The starting design is an antibody Fv modelled against a glutaredoxin from Actinophytocola, where it sits across a helix, the loop that follows and a neighbouring strand. All structures here are computed, and every statement about binding comes from a prediction rather than a measurement.

Target sequence: MIGRVGGVIVRDRGPVTDRTQLFGAEWCGDCRRTRSWLRRHEVPFVEYDTDADPDVRSRAEELAGGRTNIPVVLTPDGTVLVEPTSVELASVLSTHGARRGRSGCR

Starting design, numbered sequentially along each chain: VH: QVQLVQSGAEVKKPGASVKVSCKASGYNVTLGTIHWVRQAPGQRLEWMGDILFSVGKTGYNQKFKGRVTITRDTSASTAYMELSSLRSEDTAVYYCARYNLSSLDSWGQGTLVTVSS VL: DIVMTQSPLSLPVTPGEPASISCRSRQSLLRYSGHNALAWYLQKPGQSPQLLIYKASNRFSGVPDRFSGSGSGTDFTLKISRVEAEDVGVYYCFQNEQRPWTFGGGTKLEIK

Predicted starting complex, target first:
């Protein structure tokens, strides 16, 4: 399965378990917003296109417990988010209790 | 091999609550969901809701909204289903199940909850 | 809620003969992805349900090849080519296209 990083198709050079996985589609506005959030916060990620591959779509749905909503985000530590808000992304992708304040609303 | 092991049978009076546990093993439960399904005597199976194990996000059948609470303990690989304000109609076998292969592919052994005065 | 209707409700079968169970949904179960969100379960007496068929036609691991599923959209069929004594129980169809997920009313297969 070939993923993308930063909207550019990147061939996987090794296990992706050390990177955040973004399951989404180009037409999806929420997916674009989530991608932008990951870029701005310099979170390494690989993007999988659920429209390009039925196996990718099935994987996203299995992670989400049968929910068909996108984006689905899988973090390296095994956390699964479905249609996350910026607050949820920040909460899950902070490694050591960082950034708890409201100073950076967005 | 995947296993879902549930807590034992319970007898409750109307108005009480029951909390059933479901311990998962043999796979990485944090990468998915656990679902709860019940079956009253002689009746069809009835989906109650689920929990996304990693973050605790739940989804409920509206029939049970307000009375059912699904939770989990990630360190114990265990999900819980609590049903409150019990009535005799809640007498049923309660199952947990894993979502995989676009279906519920592995089920717990079931927990009989009997509600009687 | 998607109503799932099974027929027959009771199905007595002579061992070695075929059996056929129908499931109809009130709404299409064909997902945009191209698969049908339809599964078949067997609940043997005193046991938990066990998965037989997923995505309408795929046999789950360990299920004998005498079991087959077919259909698409709103009409689905489970067939057992040669019924054996171990096949006794209640068969349920199940949809997961739309929450709340729903089961059919069941078909009780018995040996006559």
């Amino acid at each position: 399965m070939i993923g993308r990083v930063g909207g550019v198709i990147v061939r996987d050079r090794g296990p992706v378990t050390d990177r955040t996985q973004l399951f989404g589609a180009e037409w999806c506005g929420d997916c674009r917003r989530t991608r932008s959030w990951l870029r701005r916060h310099e979170v390494p990620f690989v993007e999988y296109d659920t429209d390009a591959d039925p196996d990718v779509r099935s994987r996203a749905e299995e992670l989400a417990g049968g929910r068909t909503n996108i984006p689905v985000v899988l973090t390296p530590d095994g956390t699964v988010l479905v249609e996350p808000t910026s607050v949820e992304l920040a909460s899950v992708l902070s490694t050591h209790g960082a950034r708890r304040g409201r100073s950076g609303c967005r | 091999q995947v296993q879902l092991v549930q807590s034992g049978a319970e007898v409750k009076k109307p108005g009480a609550s029951v909390k059933v546990s479901c311990k998962a093993s043999g796979y990485n439960v944090t990468l998915g969901t656990i679902h709860w399904v019940r079956q009253a005597p002689g009746q069809r199976l009835e989906w109650m809701g689920d929990i996304l194990f990693s973050v605790g996000k739940t989804g409920y059948n509206q029939k049970f909204k307000g009375r059912v609470t699904i939770t989990r303990d990630t360190s114990a690989s265990t999900a819980y289903m609590e049903l409150s304000s019990l009535r005799s109609e809640d007498t049923a076998v309660y199952y947990c199940a894993r979502y995989n292969l676009s279906s519920l592919d592995s089920w717990g052994q079931g927990t009989l909850v009997t509600v009687s005065s | 809620d998607i109503v799932m209707t099974q027929s027959p409700l009771s199905l007595p079968v002579t061992p070695g003969e075929p059996a056929s169970i129908s499931c109809r949904s009130r709404q299409s179960l064909l997902r945009y992805s191209g698969h049908n969100a339809l599964a078949w379960y067997l609940q043997k007496p005193g046991q938990s349900p066990q998965l037989l068929i997923y995505k309408a036609s795929n046999r789950f691991s360990g299920v004998p090849d005498r079991f087959s599923g077919s259909g698409s959209g709103t009409d689905f069929t489970l067939k057992i080519s040669r019924v054996e004594a171990e096949d006794v129980g209640v068969y349920y169809c199940f949809q997961n296209e739309q929450r709340p997920w729903t089961f059919g009313g069941g078909t009780k297969l018995e040996i006559k």

Along the strand, heavy-chain Leu31, Leu52, Ser54 and Val55 cover the target from Gly78 to Val82. At the loop, heavy-chain Tyr99 lies against target Gly65 and Gly66, and heavy-chain Asp50 pairs with target Arg67. On the helix, light-chain Arg31 forms a salt bridge with target Glu61. This design is our first reference, the running best against which a variant is judged.

We begin with heavy-chain T33P, L52A and S54G, plus light-chain R31K. Thr33 rests on target Gly65, Leu52 on Ala64, Val80 and Val82, and Ser54 on Thr79, with a hydrogen bond to the Val80 backbone; Arg31 supplies the bridge to Glu61. With these edits, predicted association deteriorates sharply. No reliable pose emerges, so the cause is open, though proline could distort its loop and alanine removes hydrophobic surface.

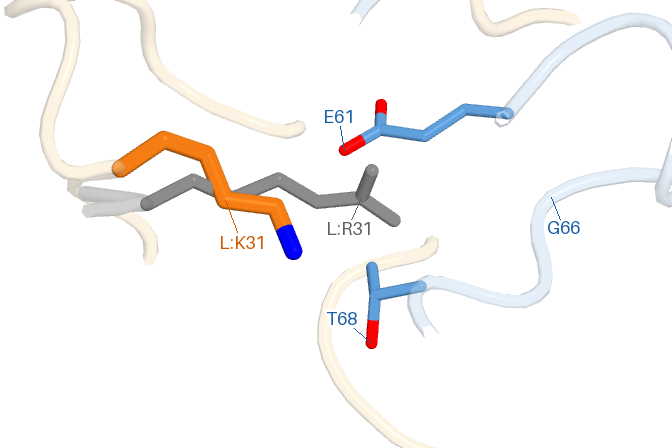
Light-chain R31K is laid onto the reference pose near target Glu61, Gly66 and Thr68, with the old side chain gray, the new one orange and target residues blue. Each close-up shows one of several predicted models, with close polar atoms joined by dashes; the text counts only contacts that most of the models share.

Next come heavy-chain T30N and L31D. Thr30 grazes target Gly78 and Val80, while Leu31 packs against Gly78. This variant is one to drop, as it is predicted to bind worse. Its placement is uncertain, but putting a carboxylate near a largely nonpolar patch may carry a desolvation cost.

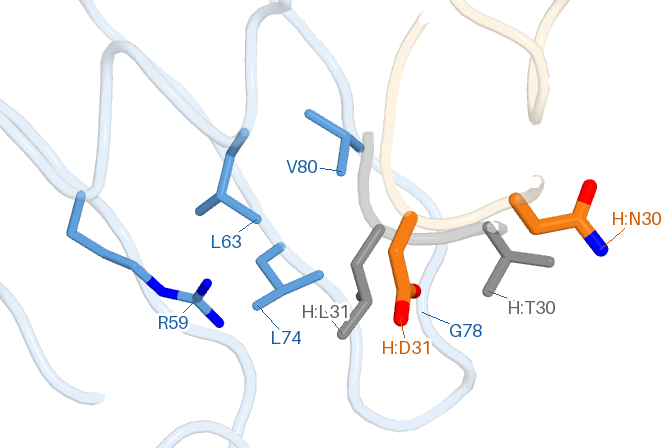
Heavy-chain L31D and T30N are shown with target Leu63, Leu74, Gly78 and Val80.

Now combine heavy-chain L31R and L52V with light-chain R31V and S33V. The leucines cover target Gly78 and the patch around Val80, while Arg31 and Ser33 meet target Glu61 and Arg57. Once these edits are made, binding is expected to stay about level, and the reference stands. The new heavy-chain arginine packs against Gly78 and makes a backbone-to-backbone hydrogen bond with it, and heavy-chain Asn28 and Thr30 gain bonds to the target backbone. However, Val52 retains only Val82, and the Glu61 bridge and Arg57 contact disappear. Gains and losses plausibly cancel.

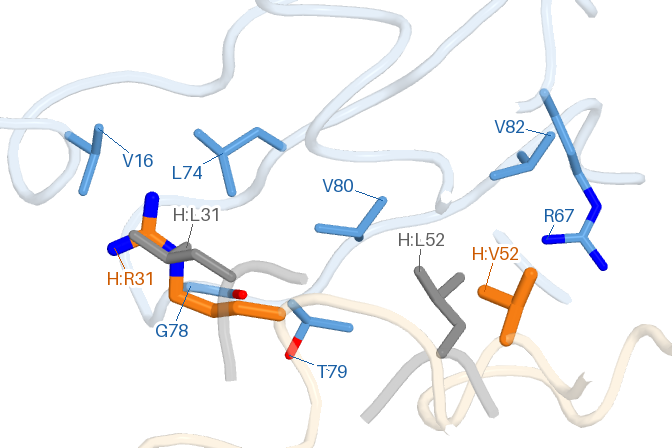
Heavy-chain L31R and L52V are shown with target Gly78, Val80 and Val82.

Consider heavy-chain L31I and N100K with light-chain Q98D and W101F. Leu31 contacts target Gly78, Asn100 brushes Glu62, Gln98 has no consistent partner, and Trp101 lies on Gly66. Predicted affinity following these edits turns out higher, and the variant becomes the reference. Ile31 keeps the Gly78 packing and adds a backbone-to-backbone hydrogen bond. Lys100 only brushes Glu62, Asp98 stays clear of the target, and Phe101 touches the loop lightly. A β-branched isoleucine may favor the extended backbone needed to pair with a strand, but its contribution is not isolated.

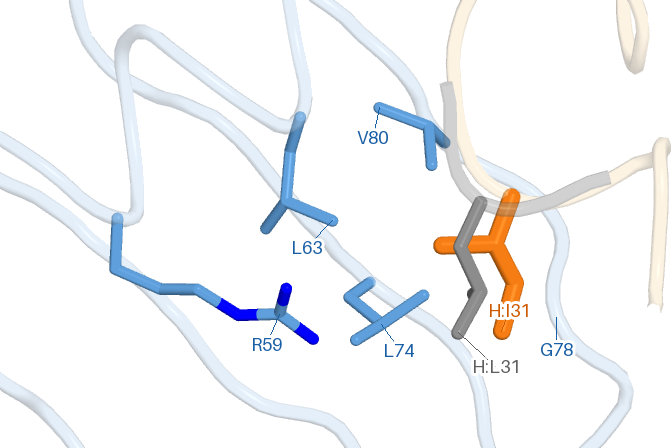
Heavy-chain L31I is shown with target Leu63, Leu74, Gly78 and Val80.

On this background come heavy-chain V55T and K100G with light-chain E97L and D98Q. Val55 now skims target Thr79 to Leu81, Lys100 skims Glu62, and neither light-chain residue has a lasting contact. The computed verdict is strongly destabilizing for binding. The contacts do not explain it: they change little, and light-chain Phe101 even gains packing on target Gly66. Glycine might loosen the heavy-chain loop.

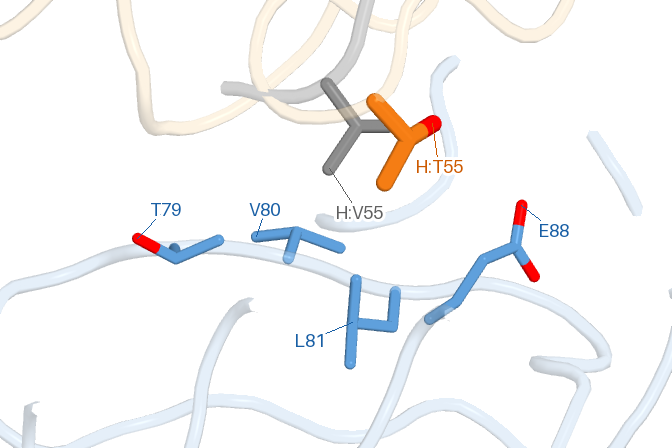
Heavy-chain V55T is shown with target Thr79, Val80, Leu81 and Glu88.

Take heavy-chain T58D and L101W with light-chain S33N and R99K. Thr58 grazes target Arg67, the Leu101 backbone bonds to Glu62, and Ser33 rests on Pro54. Arg99 bonds to the target's Gly65 backbone and lies against Arg67 despite their like charges. With these edits, modelled association weakens greatly, and no dependable pose is found. Tryptophan may be too bulky, or lysine may be a poor substitute for arginine's flat guanidinium group.

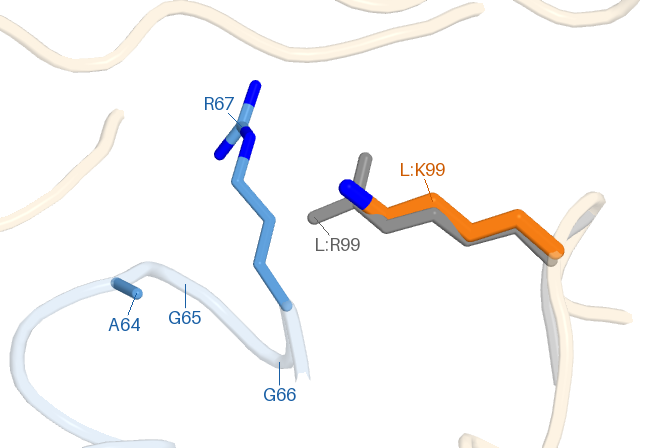
Light-chain R99K is shown with target Ala64, Gly65, Gly66 and Arg67.

The next variant pairs heavy-chain S54G with light-chain Y32R. Ser54 contacts target Thr79 and bonds to the Val80 backbone, and Tyr32 packs against target Arg57. This one is a keeper, predicted to bind far better, and it becomes the reference. Gly54 gives up the hydrogen bond and only grazes Thr79, but heavy-chain Val55 now settles on target Leu81. Arg32 keeps the Arg57 packing while bringing like charges together. Glycine may let its loop fit the strand more closely, and arginines can stack face to face, but we cannot divide the credit.

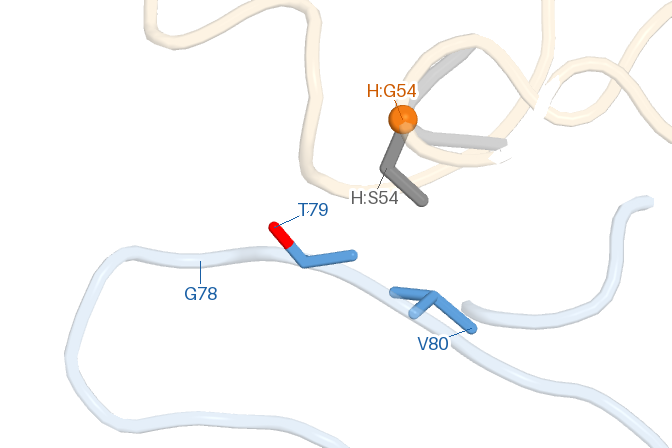
Heavy-chain S54G is shown with target Gly78, Thr79 and Val80.

Now try heavy-chain L52T and light-chain R31E. In this reference, Leu52 packs against target Arg67, Val80 and Val82. Arg31 lies along target Glu61, bridges to it and bonds to the Gly66 backbone. Once both are replaced, binding is expected to fall far below the reference. There is no trustworthy pose to inspect, but glutamate would probably repel Glu61, and threonine offers the valines less nonpolar surface.

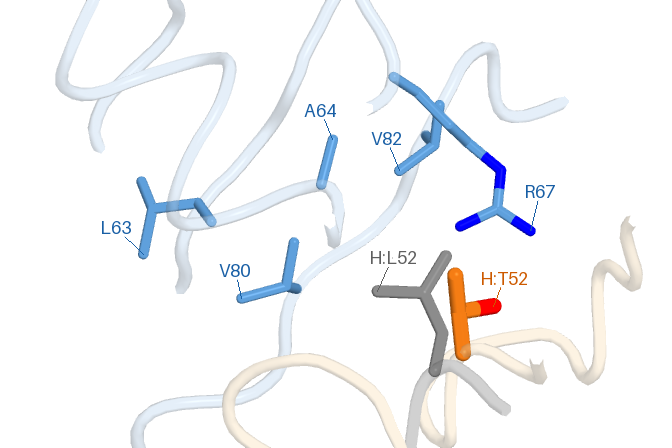
Heavy-chain L52T is shown with target Ala64, Arg67, Val80 and Val82.

Heavy-chain T33S and light-chain R31K alter the threonine on target Gly65 and the arginine spanning target Glu61 and Gly66. Computed affinity comes out lower. Ser33 hardly reaches Gly65, and Lys31 keeps only the salt bridge. Heavy-chain Asn28 and Thr30 also lose their bonds to the backbone of target Asp77 and Gly78, and heavy-chain Leu52 loses Val80. Preserving a hydroxyl and a charge apparently does not preserve the fit.

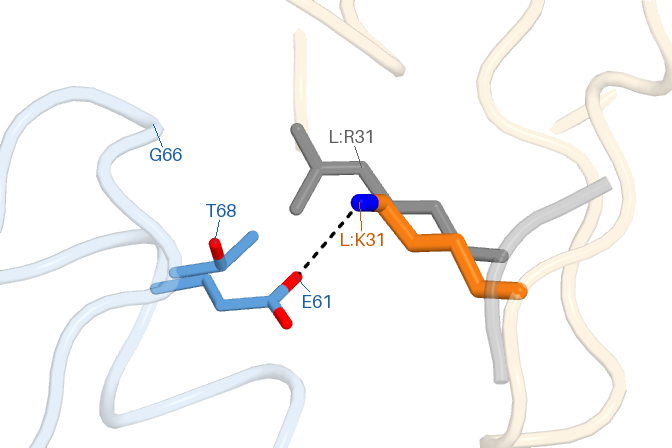
Light-chain R31K is shown with target Glu61, Gly66 and Thr68.

Next are heavy-chain L52F and G54I with light-chain R31N and S33G. Leu52 occupies the target's valine patch, Gly54 skims Thr79, Arg31 holds Glu61 and Gly66, and Ser33 rests on Arg57 and Ser58. The prediction judges this set heavily destabilizing for binding. The pose is unresolved; crowding at the strand and lost contact at the helix are both possible causes.

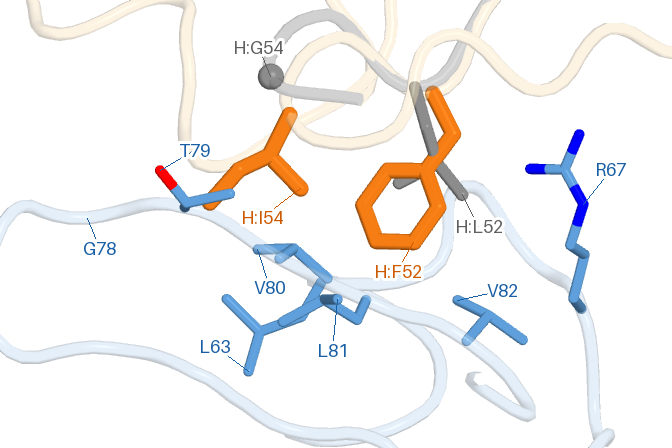
Heavy-chain L52F and G54I are laid onto the reference pose near target Arg67, Thr79, Val80 and Val82.

Turn to heavy-chain G32S and Y99F. Gly32 lightly touches target Leu63 and Val80, while Tyr99 covers Glu62, Gly65 and Gly66. With this pair, predicted association deteriorates steeply. Phe99 keeps the same packing partners, Ser32 makes no stable contact, and heavy-chain Asn28 loses its bond to target Asp77. These differences seem small for such a loss. Position 32 may need glycine's backbone freedom, or the tyrosine hydroxyl may matter in a way the contacts miss.

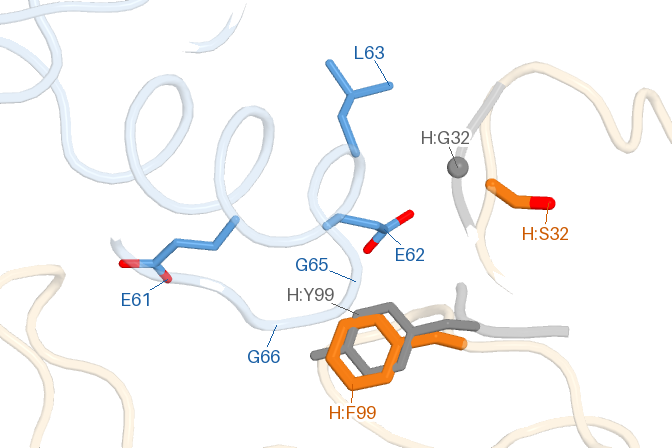
Heavy-chain Y99F and G32S are shown with target Glu62, Leu63, Gly65 and Gly66.

Light-chain S33N and R99Q change the serine on target Arg57 and Ser58 and the arginine on target Gly65 and Arg67. The variant is dropped, with weaker modelled binding. Asn33 keeps Arg57 and adds hydrogen bonds to Ser58 and Glu61, and heavy-chain Lys57 gains one to the target's Val82 backbone. Gln99, however, loses the Gly65 bond and scarcely meets Arg67. Arginine's hold on the loop may be worth more than the new bonds and the relief of charge repulsion.

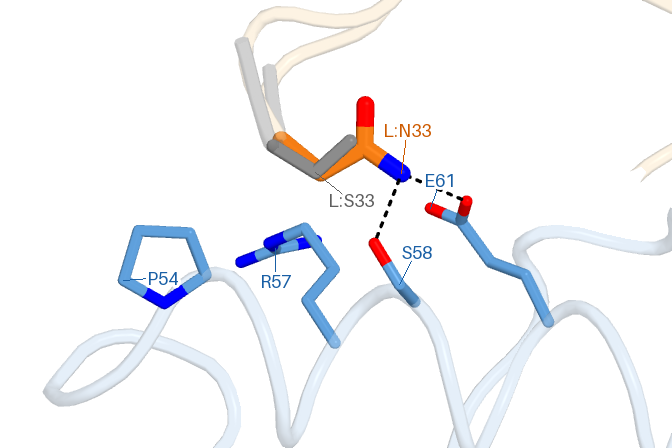
Light-chain S33N is shown with target Pro54, Arg57, Ser58 and Glu61.

In heavy-chain G32Q and K57V, both old residues make only glancing contact, Gly32 with target Leu63 and Val80, and Lys57 with Arg67 and Val82. Once they are edited, binding is expected to decrease greatly relative to the reference. No convincing pose results. A need for glycine at position 32 would fit both this and the G32S variant, although neither tests it alone.

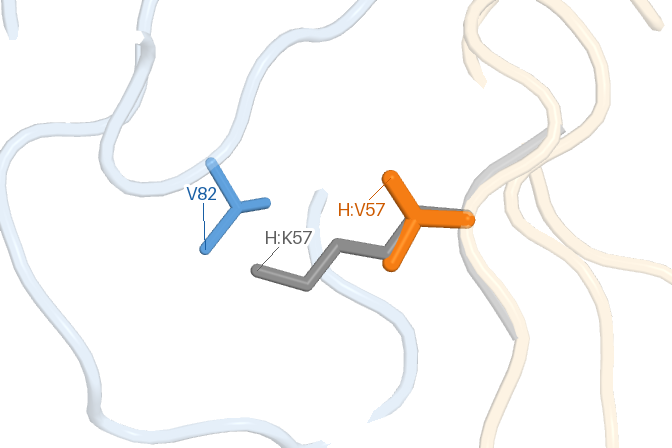
Heavy-chain K57V is laid onto the reference pose beside target Val82.

Now take heavy-chain L52I with light-chain R32G, S33W and R99K. Leu52 contacts target Arg67, Val80 and Val82, Arg32 and Ser33 share Arg57, and Arg99 engages Gly65 and Arg67. Predicted affinity turns out much lower. Ile52 keeps its partners, Trp33 spreads over target Pro54, Arg57 and Glu61, and heavy-chain Tyr99 and Ser102 gain bonds to Glu61. But Gly32 loses contact, Lys99 keeps the Gly65 bond and the like charge without the Arg67 packing, and light-chain Arg31 loses its Glu61 packing and Gly66 bond. The added contacts seem unable to replace those of the arginines.

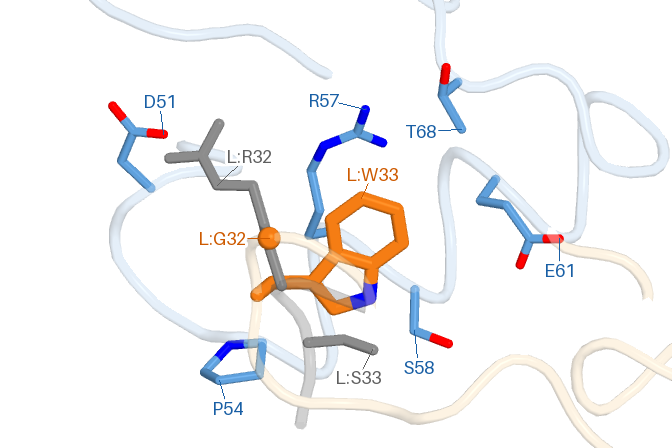
Light-chain S33W and R32G are shown with target Pro54, Arg57, Ser58 and Glu61.

Heavy-chain K100F and S102T replace residues that each just brush target Glu62. The computed verdict is severely destabilizing for binding. Phe100 packs against target Met1, Asp12 and Glu62, Thr102 remains peripheral, and heavy-chain Lys57 bonds to the Val82 backbone. Meanwhile, heavy-chain Asn28 and Thr30 lose their bonds to target Asp77 and Gly78. Accommodating the ring may shift the binder away from that end of the strand.

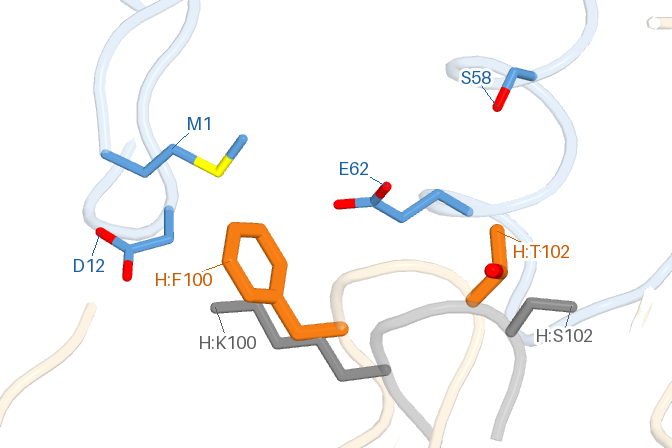
Heavy-chain K100F and S102T are shown with target Met1, Asp12, Ser58 and Glu62.

The best design overall is thus the reference established by heavy-chain S54G and light-chain Y32R, which also carries heavy-chain L31I and N100K and light-chain Q98D and W101F. It is predicted to bind far better than the start, with a confidently modelled interface.

Final design: VH: QVQLVQSGAEVKKPGASVKVSCKASGYNVTIGTIHWVRQAPGQRLEWMGDILFGVGKTGYNQKFKGRVTITRDTSASTAYMELSSLRSEDTAVYYCARYKLSSLDSWGQGTLVTVSS VL: DIVMTQSPLSLPVTPGEPASISCRSRQSLLRRSGHNALAWYLQKPGQSPQLLIYKASNRFSGVPDRFSGSGSGTDFTLKISRVEAEDVGVYYCFQNEDRPFTFGGGTKLEIK

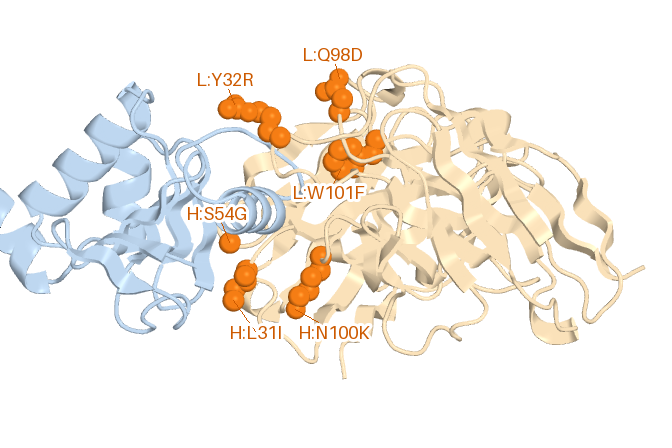
The whole final complex shows the target in pale blue and the binder in pale orange, with side chains that differ from the start as orange spheres.

What does this target want? Because the edits came in groups, each preference is an inference. Along the strand, the predictions favor hydrogen bonds from heavy-chain Asn28, Thr30 and Ile31 to the backbone of target Asp77 and Gly78. They also favor medium aliphatic side chains, with heavy-chain Leu52 on target Val80 and Val82 and heavy-chain Val55 on Leu81, next to a flexible Gly54.

At the target's Gly65 to Arg67 loop, they favor packing from heavy-chain Thr33 and Tyr99, a countercharge from heavy-chain Asp50, and arginine at light-chain 99. On the helix, they favor light-chain Arg31 at target Glu61, light-chain Arg32 and a small Ser33 at Arg57, and hydrogen bonds from light-chain Lys55 to Ser58 and from the heavy-chain Leu101 backbone to Glu62.

The predictions argue against exchanging light-chain Arg31 or Arg99 for lysine, although one variant with valine at light-chain 31 holds level. They also disfavor variants with an acid at position 31 of either chain, a side chain at heavy-chain 32, a tiny, polar or aromatic residue at heavy-chain 52, or glycine or phenylalanine at heavy-chain 100. Above all, they favor keeping the existing hold on the target's Asp77, Gly78 and glycine loop over adding contacts elsewhere.